Client: My target is 3-deoxy-D-manno-octulosonate 8-phosphate phosphatase KdsC.

Target sequence: MSVDALVRNIRFVAFDFDGVFTDDKVYVMEDGREAVRCFRGDGIGLQKLRALGIETAIISTEANPVVSARAKKLKIRCIQDCSDKRATLESLIHELGISLDQTAFVGNDINDLSCLRCVGLPIIVSNAHSDIIQYAAYRTRTPGGHGAVREICDWIEQSMQAPAVLSGRM

Starting minibinder: RIKAINDGNPFVVLKLPEYGGHISILPDGSYMLPDEESLRIAEEFLRSLSPEEREEIFRLAREAFERYRRERQ

Computed backbone of the complex, before any changes:
Amino acid sequence: MSVDALVRNIRFVAFDFDGVFTDDKVYVMEDGREAVRCFRGDGIGLQKLRALGIETAIISTEANPVVSARAKKLKIRCIQDCSDKRATLESLIHELGISLDQTAFVGNDINDLSCLRCVGLPIIVSNAHSDIIQYAAYRTRTPGGHGAVREICDWIEQSMQAPAVLSGRM
Amino acid sequence: RIKAINDGNPFVVLKLPEYGGHISILPDGSYMLPDEESLRIAEEFLRSLSPEEREEIFRLAREAFERYRRERQ
């Protein structure tokens, strides 16, 4: 199996939200409301994946409705307040009629390990927790909240249209 | 030493010495990195390996891939 075959086999990309779409920081209001900061260019990247027929979703343990509000704006599927990310991931791919080896997962922290260890293309953002680095096939150059999602989308699009760039062989 | 890091994915991970970077190696010996500098560093490191070390990496990567497929049945 080659890098080109691995990436061209992908039909679904699932993303964690916090630390992936965001910089993992939150503004906390006096009344308990929370706000997060996202990167505008991620929307353009997700449109590229849709044009390629690649499904996308956010899978998050976060209960705050800011997750679904962002997903609605991006027009992508969102499962938030999720207690078991792997079970949720497996339910989604079953619904879509795809397999784990056709699935990419993008994470940043230890609670992503169960998904990262089971998918065909595990991806982490550049600011990911050091304990999960060894489980990734690809680590982004840009941090979450600063274009990591866009970078991943662009990279997948490019790899679908031409032989993979930024690859090597021993 | 070369160590298999990851028994759940279809690849093997190598740590680059001195820099903390990682290379995830697929069964055919291919890998992907986010920029040209990382690729150049990885290529130099991989060229420094002995034939025995290279053969061990291919074996470990194939084993990881076959285990991954078995567990997905």

Consultant: All structures and effects here come from comparing computed predictions, and none is measured.

Client: Is Asn9Leu + Val13Thr bad news for binding? Binder Asn9 hydrogen-bonds to the backbone of target Leu116 and touches Arg117, while Val13 rests on target Gln134.

Consultant: Yes, predicted binding suffers. The variant has no reliable placement on the target, so neither swap can be singled out. We keep the starting design.

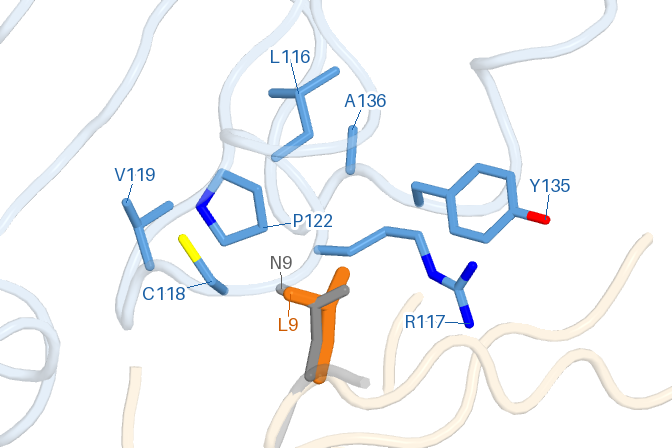
Asn9Leu overlaid on the earlier pose near target Leu116 and Arg117, with the old side chain gray, the new one orange and target residues blue. These views use one predicted model apiece and draw its polar contacts as dashes; the text counts only contacts that most of the models share.

Client: Which way does Ser24Thr + Ile25Val + Tyr31Leu + Met32Leu push binding? On the target, Ser24 bonds to Ala136's backbone, Ile25 touches Met170, Tyr31 pairs with Gly168, and Met32 contacts Val3, Ala137 and Trp155.

Consultant: Sharply downward in the prediction, with no trustworthy pose. Reshaping four side chains on neighboring strands may disturb their close fit.

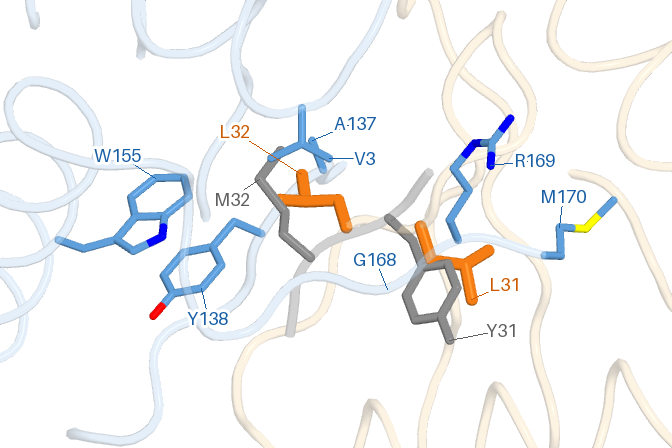
Met32Leu and Tyr31Leu overlaid on the earlier pose near target Val3, Trp155 and Gly168.

Client: Does Leu33His + Leu46Phe compromise binding? Leu33 makes a backbone hydrogen bond with target Leu166, and Leu46 lies against target Met170.

Consultant: Yes, modelled binding falls, and the placement becomes uncertain. Either new ring might crowd its surroundings, but no contacts confirm that.

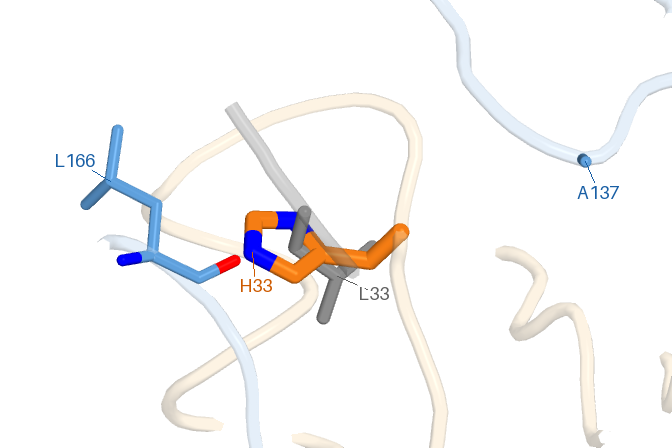
Leu33His overlaid on the earlier pose near target Ala137 and Leu166.

Client: Does Val13Thr + His22Tyr + Leu33Gln + Phe65Tyr weaken or strengthen the grip? Val13 touches target Gln134, His22 meets Ile133 and Gln134, Leu33 pairs with Leu166, and Phe65 covers Met1.

Consultant: It greatly strengthens the predicted grip, making this the best design so far. All four positions keep their partners, and Thr13 adds a hydrogen bond to target Gln134's backbone. Binder Pro10 also reaches target Gly120, and Asp28 gains a backbone bond with target Met1.

Threonine keeps valine's branched shape while offering a hydroxyl, which plausibly suits an available backbone group. It was also in the unsuccessful first variant, though, so credit stays with the set.

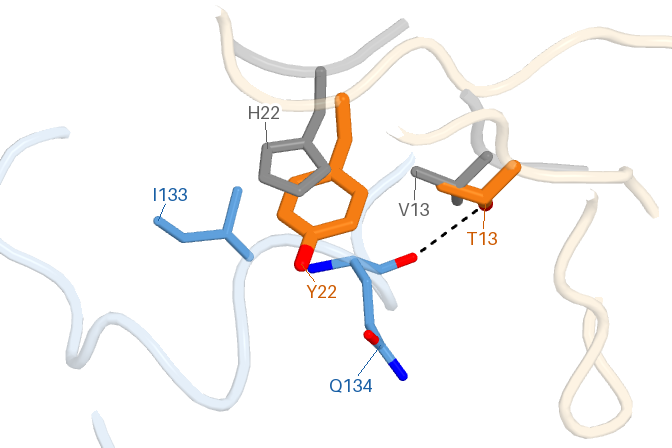
His22Tyr and Val13Thr beside target Ile133 and Gln134.

Client: Should I prioritize Phe11Tyr + Tyr22Leu + Pro34Ser + Leu39Val? Phe11 sits on target Pro122 and Ala137, Tyr22 on Ile133 and Gln134, Pro34 on Arg141, and Leu39 on Leu166 and Ser167.

Consultant: No, expected binding drops steeply, and no convincing complex forms. Smaller side chains at 22 and 39, a hydroxyl in a nonpolar patch, or a looser loop without proline could each contribute.

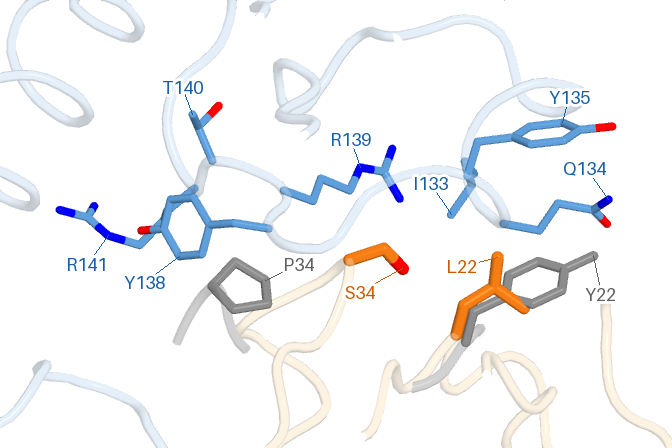
Tyr22Leu and Pro34Ser overlaid on the earlier pose near target Ile133, Gln134 and Arg141.

Client: Is Ser24Ala + Phe58Ala bad news? Ser24 hydrogen-bonds to the backbone of target Ala136, and Phe58 leans on target Met170.

Consultant: No, predicted binding rises, and we carry both forward. Ala24 gives up the hydrogen bond but nestles against target Ala137, while Ala58 makes no lasting contact. Binder Pro34 picks up target Tyr138 and Arg139, and Arg72 settles against target Cys118. A small methyl group may let the strand sit snugly, though the two swaps cannot be separated.

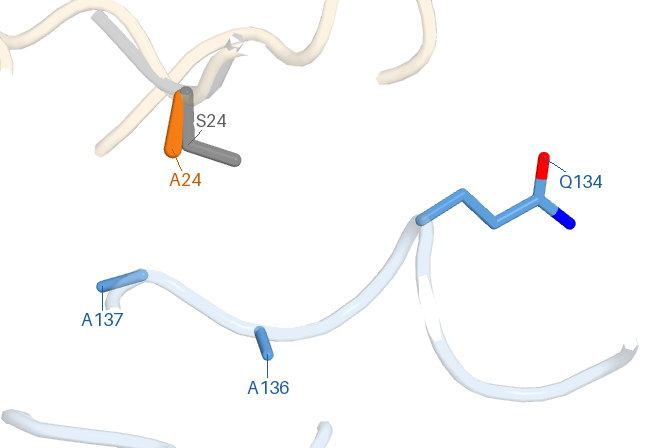
Ser24Ala beside target Ala136 and Ala137.

Client: Where does Ile5Val + Leu26Phe + Glu36Asp + Leu39Phe take binding? On the target, Ile5 touches Gln134, Leu26 contacts Met1, Val3 and Leu6, Glu36 grazes Leu166, and Leu39 meets Leu166 and Ser167.

Consultant: Downward, according to the prediction. Val5 now only brushes target Gln134, and Asp36 stays marginal. Phe26 trades target Met1 for Ser2 and Ala137, while Phe39 adds Gly168. The rings reach more residues but perhaps fit less well; the contacts don't clearly explain the decline.

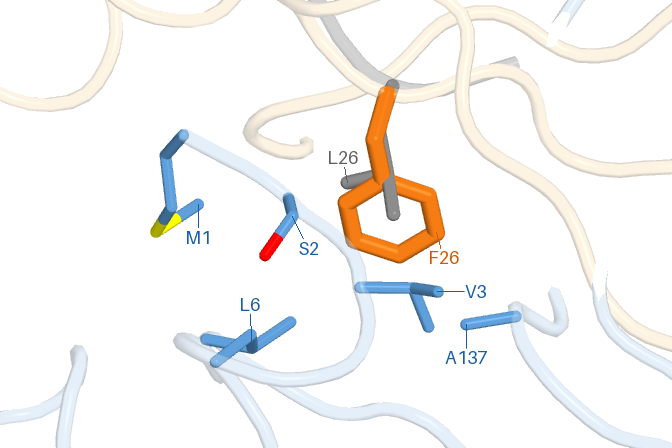
Leu26Phe among target Met1, Ser2, Val3, Leu6 and Ala137.

Client: Does Asp28Glu + Met32Trp compromise binding relative to the best design so far? Asp28 contacts target Met1 and Ser2 and forms a salt bridge with Arg169. Met32 tucks among target Val3, Tyr138 and Trp155.

Consultant: Yes, severely in the prediction, leaving no dependable pose. Rigid tryptophan may not fit where flexible methionine does, and glutamate's extra length could misplace the charge.

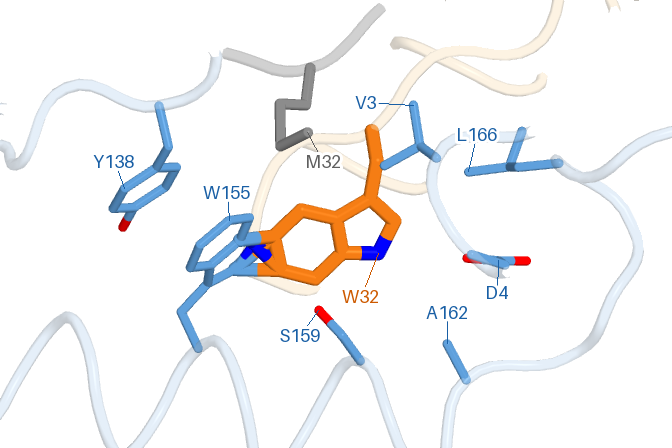
Met32Trp near target Val3, Tyr138 and Trp155.

Client: Does Asp28Leu + Asp35Pro loosen or tighten the hold? Asp28 has that salt bridge, and Asp35 lies against target Arg141.

Consultant: The modelled hold is far looser, and its geometry is uncertain. Both swaps remove negative charge beside a target arginine, and proline also restricts the loop's backbone. Either effect could matter.

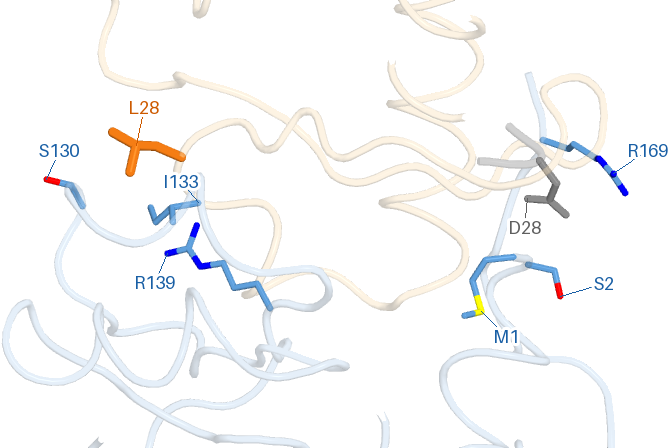
Asp28Leu overlaid on the earlier pose near target Met1, Ser2 and Arg169.

Client: Should Ala24Lys + Leu39Ile be a priority? Ala24 touches target Ala137, and Leu39 rests on Leu166 and Ser167.

Consultant: No, computed binding falls a long way, without a credible docking position. Long, charged lysine seems ill suited to a spot that accommodates serine or alanine, although isoleucine's different branching could also hurt.

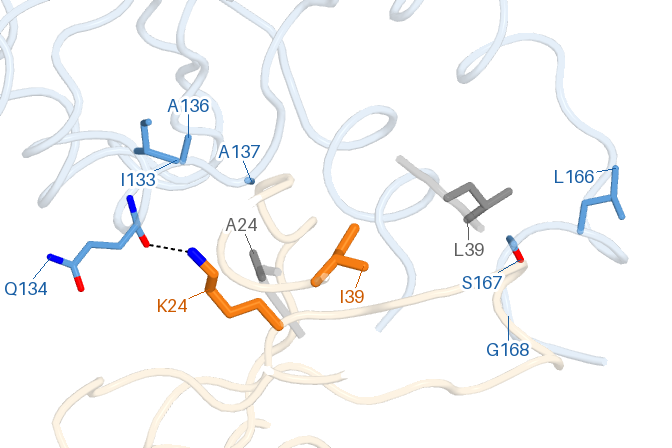
Ala24Lys and Leu39Ile near target Ala137, Leu166 and Ser167.

Client: Is Tyr22His + Tyr31Asp + Glu36Lys + Ile57Gln bad news? Tyr22 covers target Ile133 and Gln134, Tyr31 lies along Gly168 and Arg169, Glu36 skims Leu166, and Ile57 meets Met170.

Consultant: Yes, predicted binding suffers badly, and no pose is convincing. The starting design tolerates His22, so I suspect the others more. Asp31 and Gln57 put polar groups where a ring and a hydrocarbon side chain provided packing.

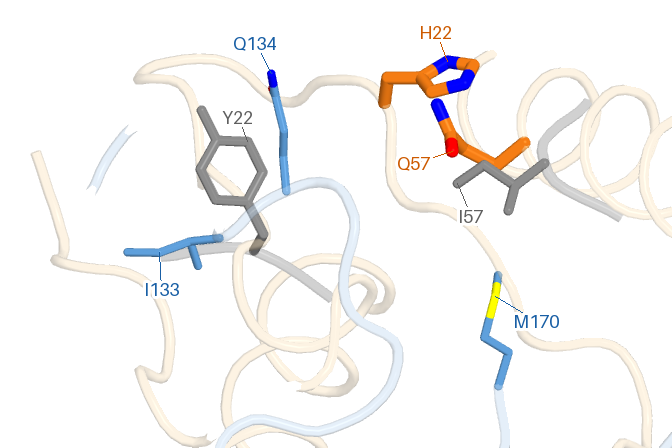
Tyr22His and Ile57Gln overlaid on the earlier pose near target Ile133, Gln134 and Met170.

Client: In which direction does Ile5Val + Phe11Ala + Ser30Ala + Arg72Lys move binding? Ile5 touches target Gln134, and Phe11 covers Pro122, Ala136 and Ala137. Ser30 and Arg72 hydrogen-bond to the backbones of target Val3 and Cys118, respectively.

Consultant: Far downward in the prediction, with the placement unresolved. Every swap trims a contacting side chain, so lost packing and lost hydrogen bonds probably add up.

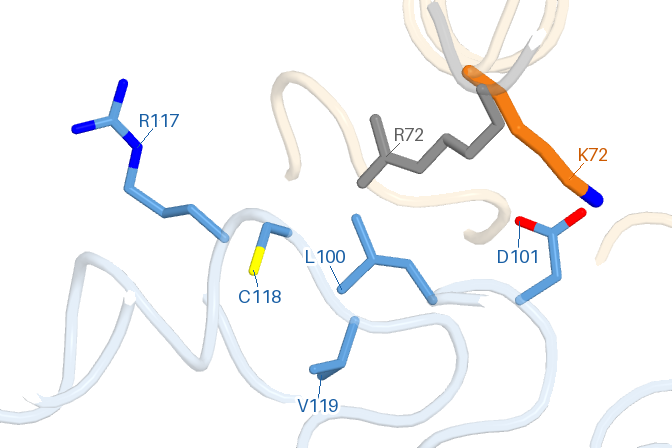
Arg72Lys overlaid on the earlier pose near target Leu100, Arg117 and Cys118.

Client: Does Thr13Asn + Ile25Leu + Asp28Lys + Ser30His compromise binding? Thr13 bonds to target Gln134, Ile25 touches Met170, Asp28 pairs with Arg169, and Ser30 bonds to Val3.

Consultant: Yes, expected binding is much weaker, and there is no reliable complex to inspect. Lys28 could repel target Arg169, while Asn13 and His30 may not reproduce the hydrogen bonds of the compact hydroxyl side chains.

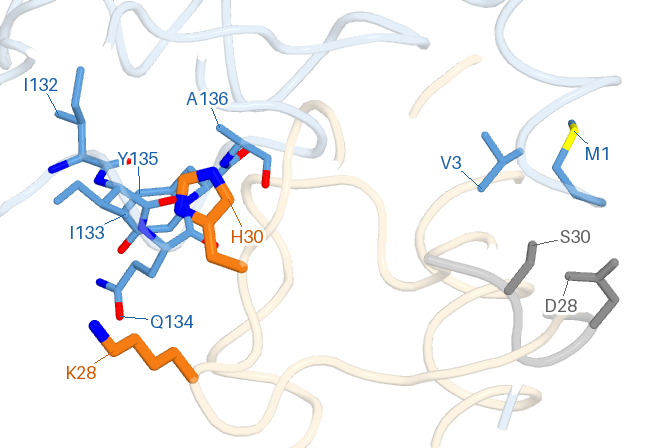
Ser30His and Asp28Lys overlaid on the earlier pose near target Met1 and Val3.

Client: Does Ile2Val + Asp7Leu + Asn9Leu + Arg67Ala weaken or strengthen the grip? Asp7 forms a salt bridge with target Arg117 and touches Tyr135, and Asn9 bonds to Leu116's backbone. Ile2 and Arg67 have no consistent partners.

Consultant: It strengthens the predicted grip and becomes the best design so far. Leu7 lies against target Gln134 and Tyr135, and Leu9 against Arg117, Pro122 and Tyr135. Val2 and Ala67 still lack steady contact.

Nonpolar packing around the target's tyrosine and proline apparently outweighs the two lost polar interactions. Leu9 also appeared in the first variant, so any benefit may depend on its companions, perhaps Leu7.

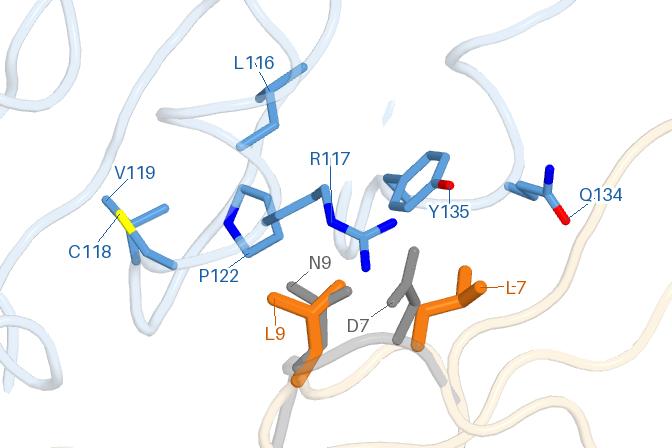
Asn9Leu and Asp7Leu beside target Arg117, Pro122, Gln134 and Tyr135.

Client: Should I prioritize Tyr31Leu + Arg72Pro? Tyr31 pairs with target Gly168 and touches Arg169, while Arg72 hydrogen-bonds to the backbones of target Arg117 and Cys118.

Consultant: No, modelled binding falls sharply. Leu31 keeps the same contacts, but Pro72 loses hold of the target, and binder Gln33's backbone bond with target Leu166 disappears. Proline cannot donate arginine's hydrogen bonds and disrupts helices, making it the likelier cause. Still, Leu31 appears only in unsuccessful variants.

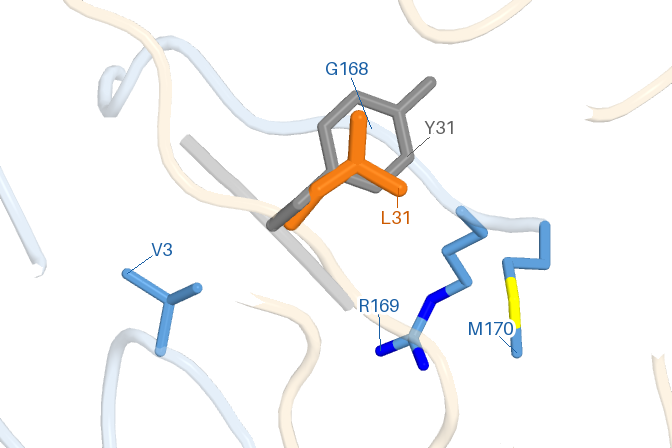
Tyr31Leu beside target Gly168 and Arg169.

Client: Which design comes out best overall?

Consultant: The one combining Val13Thr + His22Tyr + Leu33Gln + Phe65Tyr, then Ser24Ala + Phe58Ala, then Ile2Val + Asp7Leu + Asn9Leu + Arg67Ala. It is predicted to bind far better than the start, with a confidently modelled interface.

Final sequence: RVKAINLGLPFVTLKLPEYGGYIAILPDGSYMQPDEESLRIAEEFLRSLSPEEREEIARLAREAYEAYRRERQ

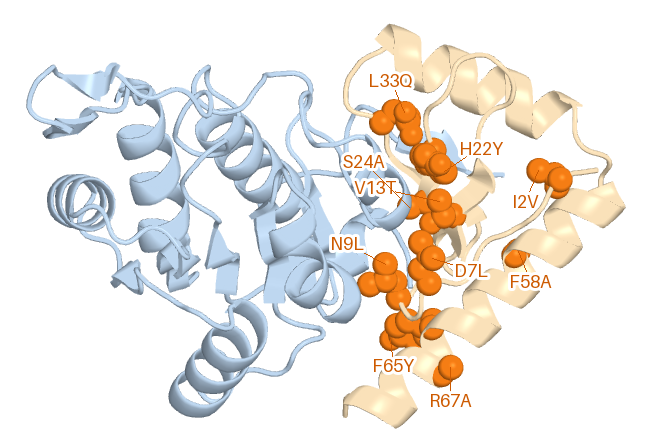
The final complex, with the target pale blue, the binder pale orange and side chains that differ from the start as orange spheres.

Client: What does this target want from a binder?

Consultant: The predictions favor backbone pairing between binder positions 29, 31 and 33 and target Met170, Gly168 and Leu166, supported by nonpolar packing. That includes leucines at 7 and 9 around target Tyr135, Phe11 on Pro122, Tyr22 on Ile133, and flexible Met32 against Trp155. Binder Ile25, Leu46 and Ile57 surround target Met170, and Leu39 covers Leu166. Position 24 appears to need something small.

The favored polar contacts mostly address the target's backbone: Thr13 to Gln134, Ser30 to Val3, Tyr68 to Cys118 and Gly120, and Arg72 to Arg117 and Cys118. Binder Asp28 supplies a negative charge for target Arg169.

The predictions argue against bulk at 24 or 32, replacing Phe11, Asp28 or Tyr31, and proline at 35 or 72. Every swap came with others, so these preferences remain inferences.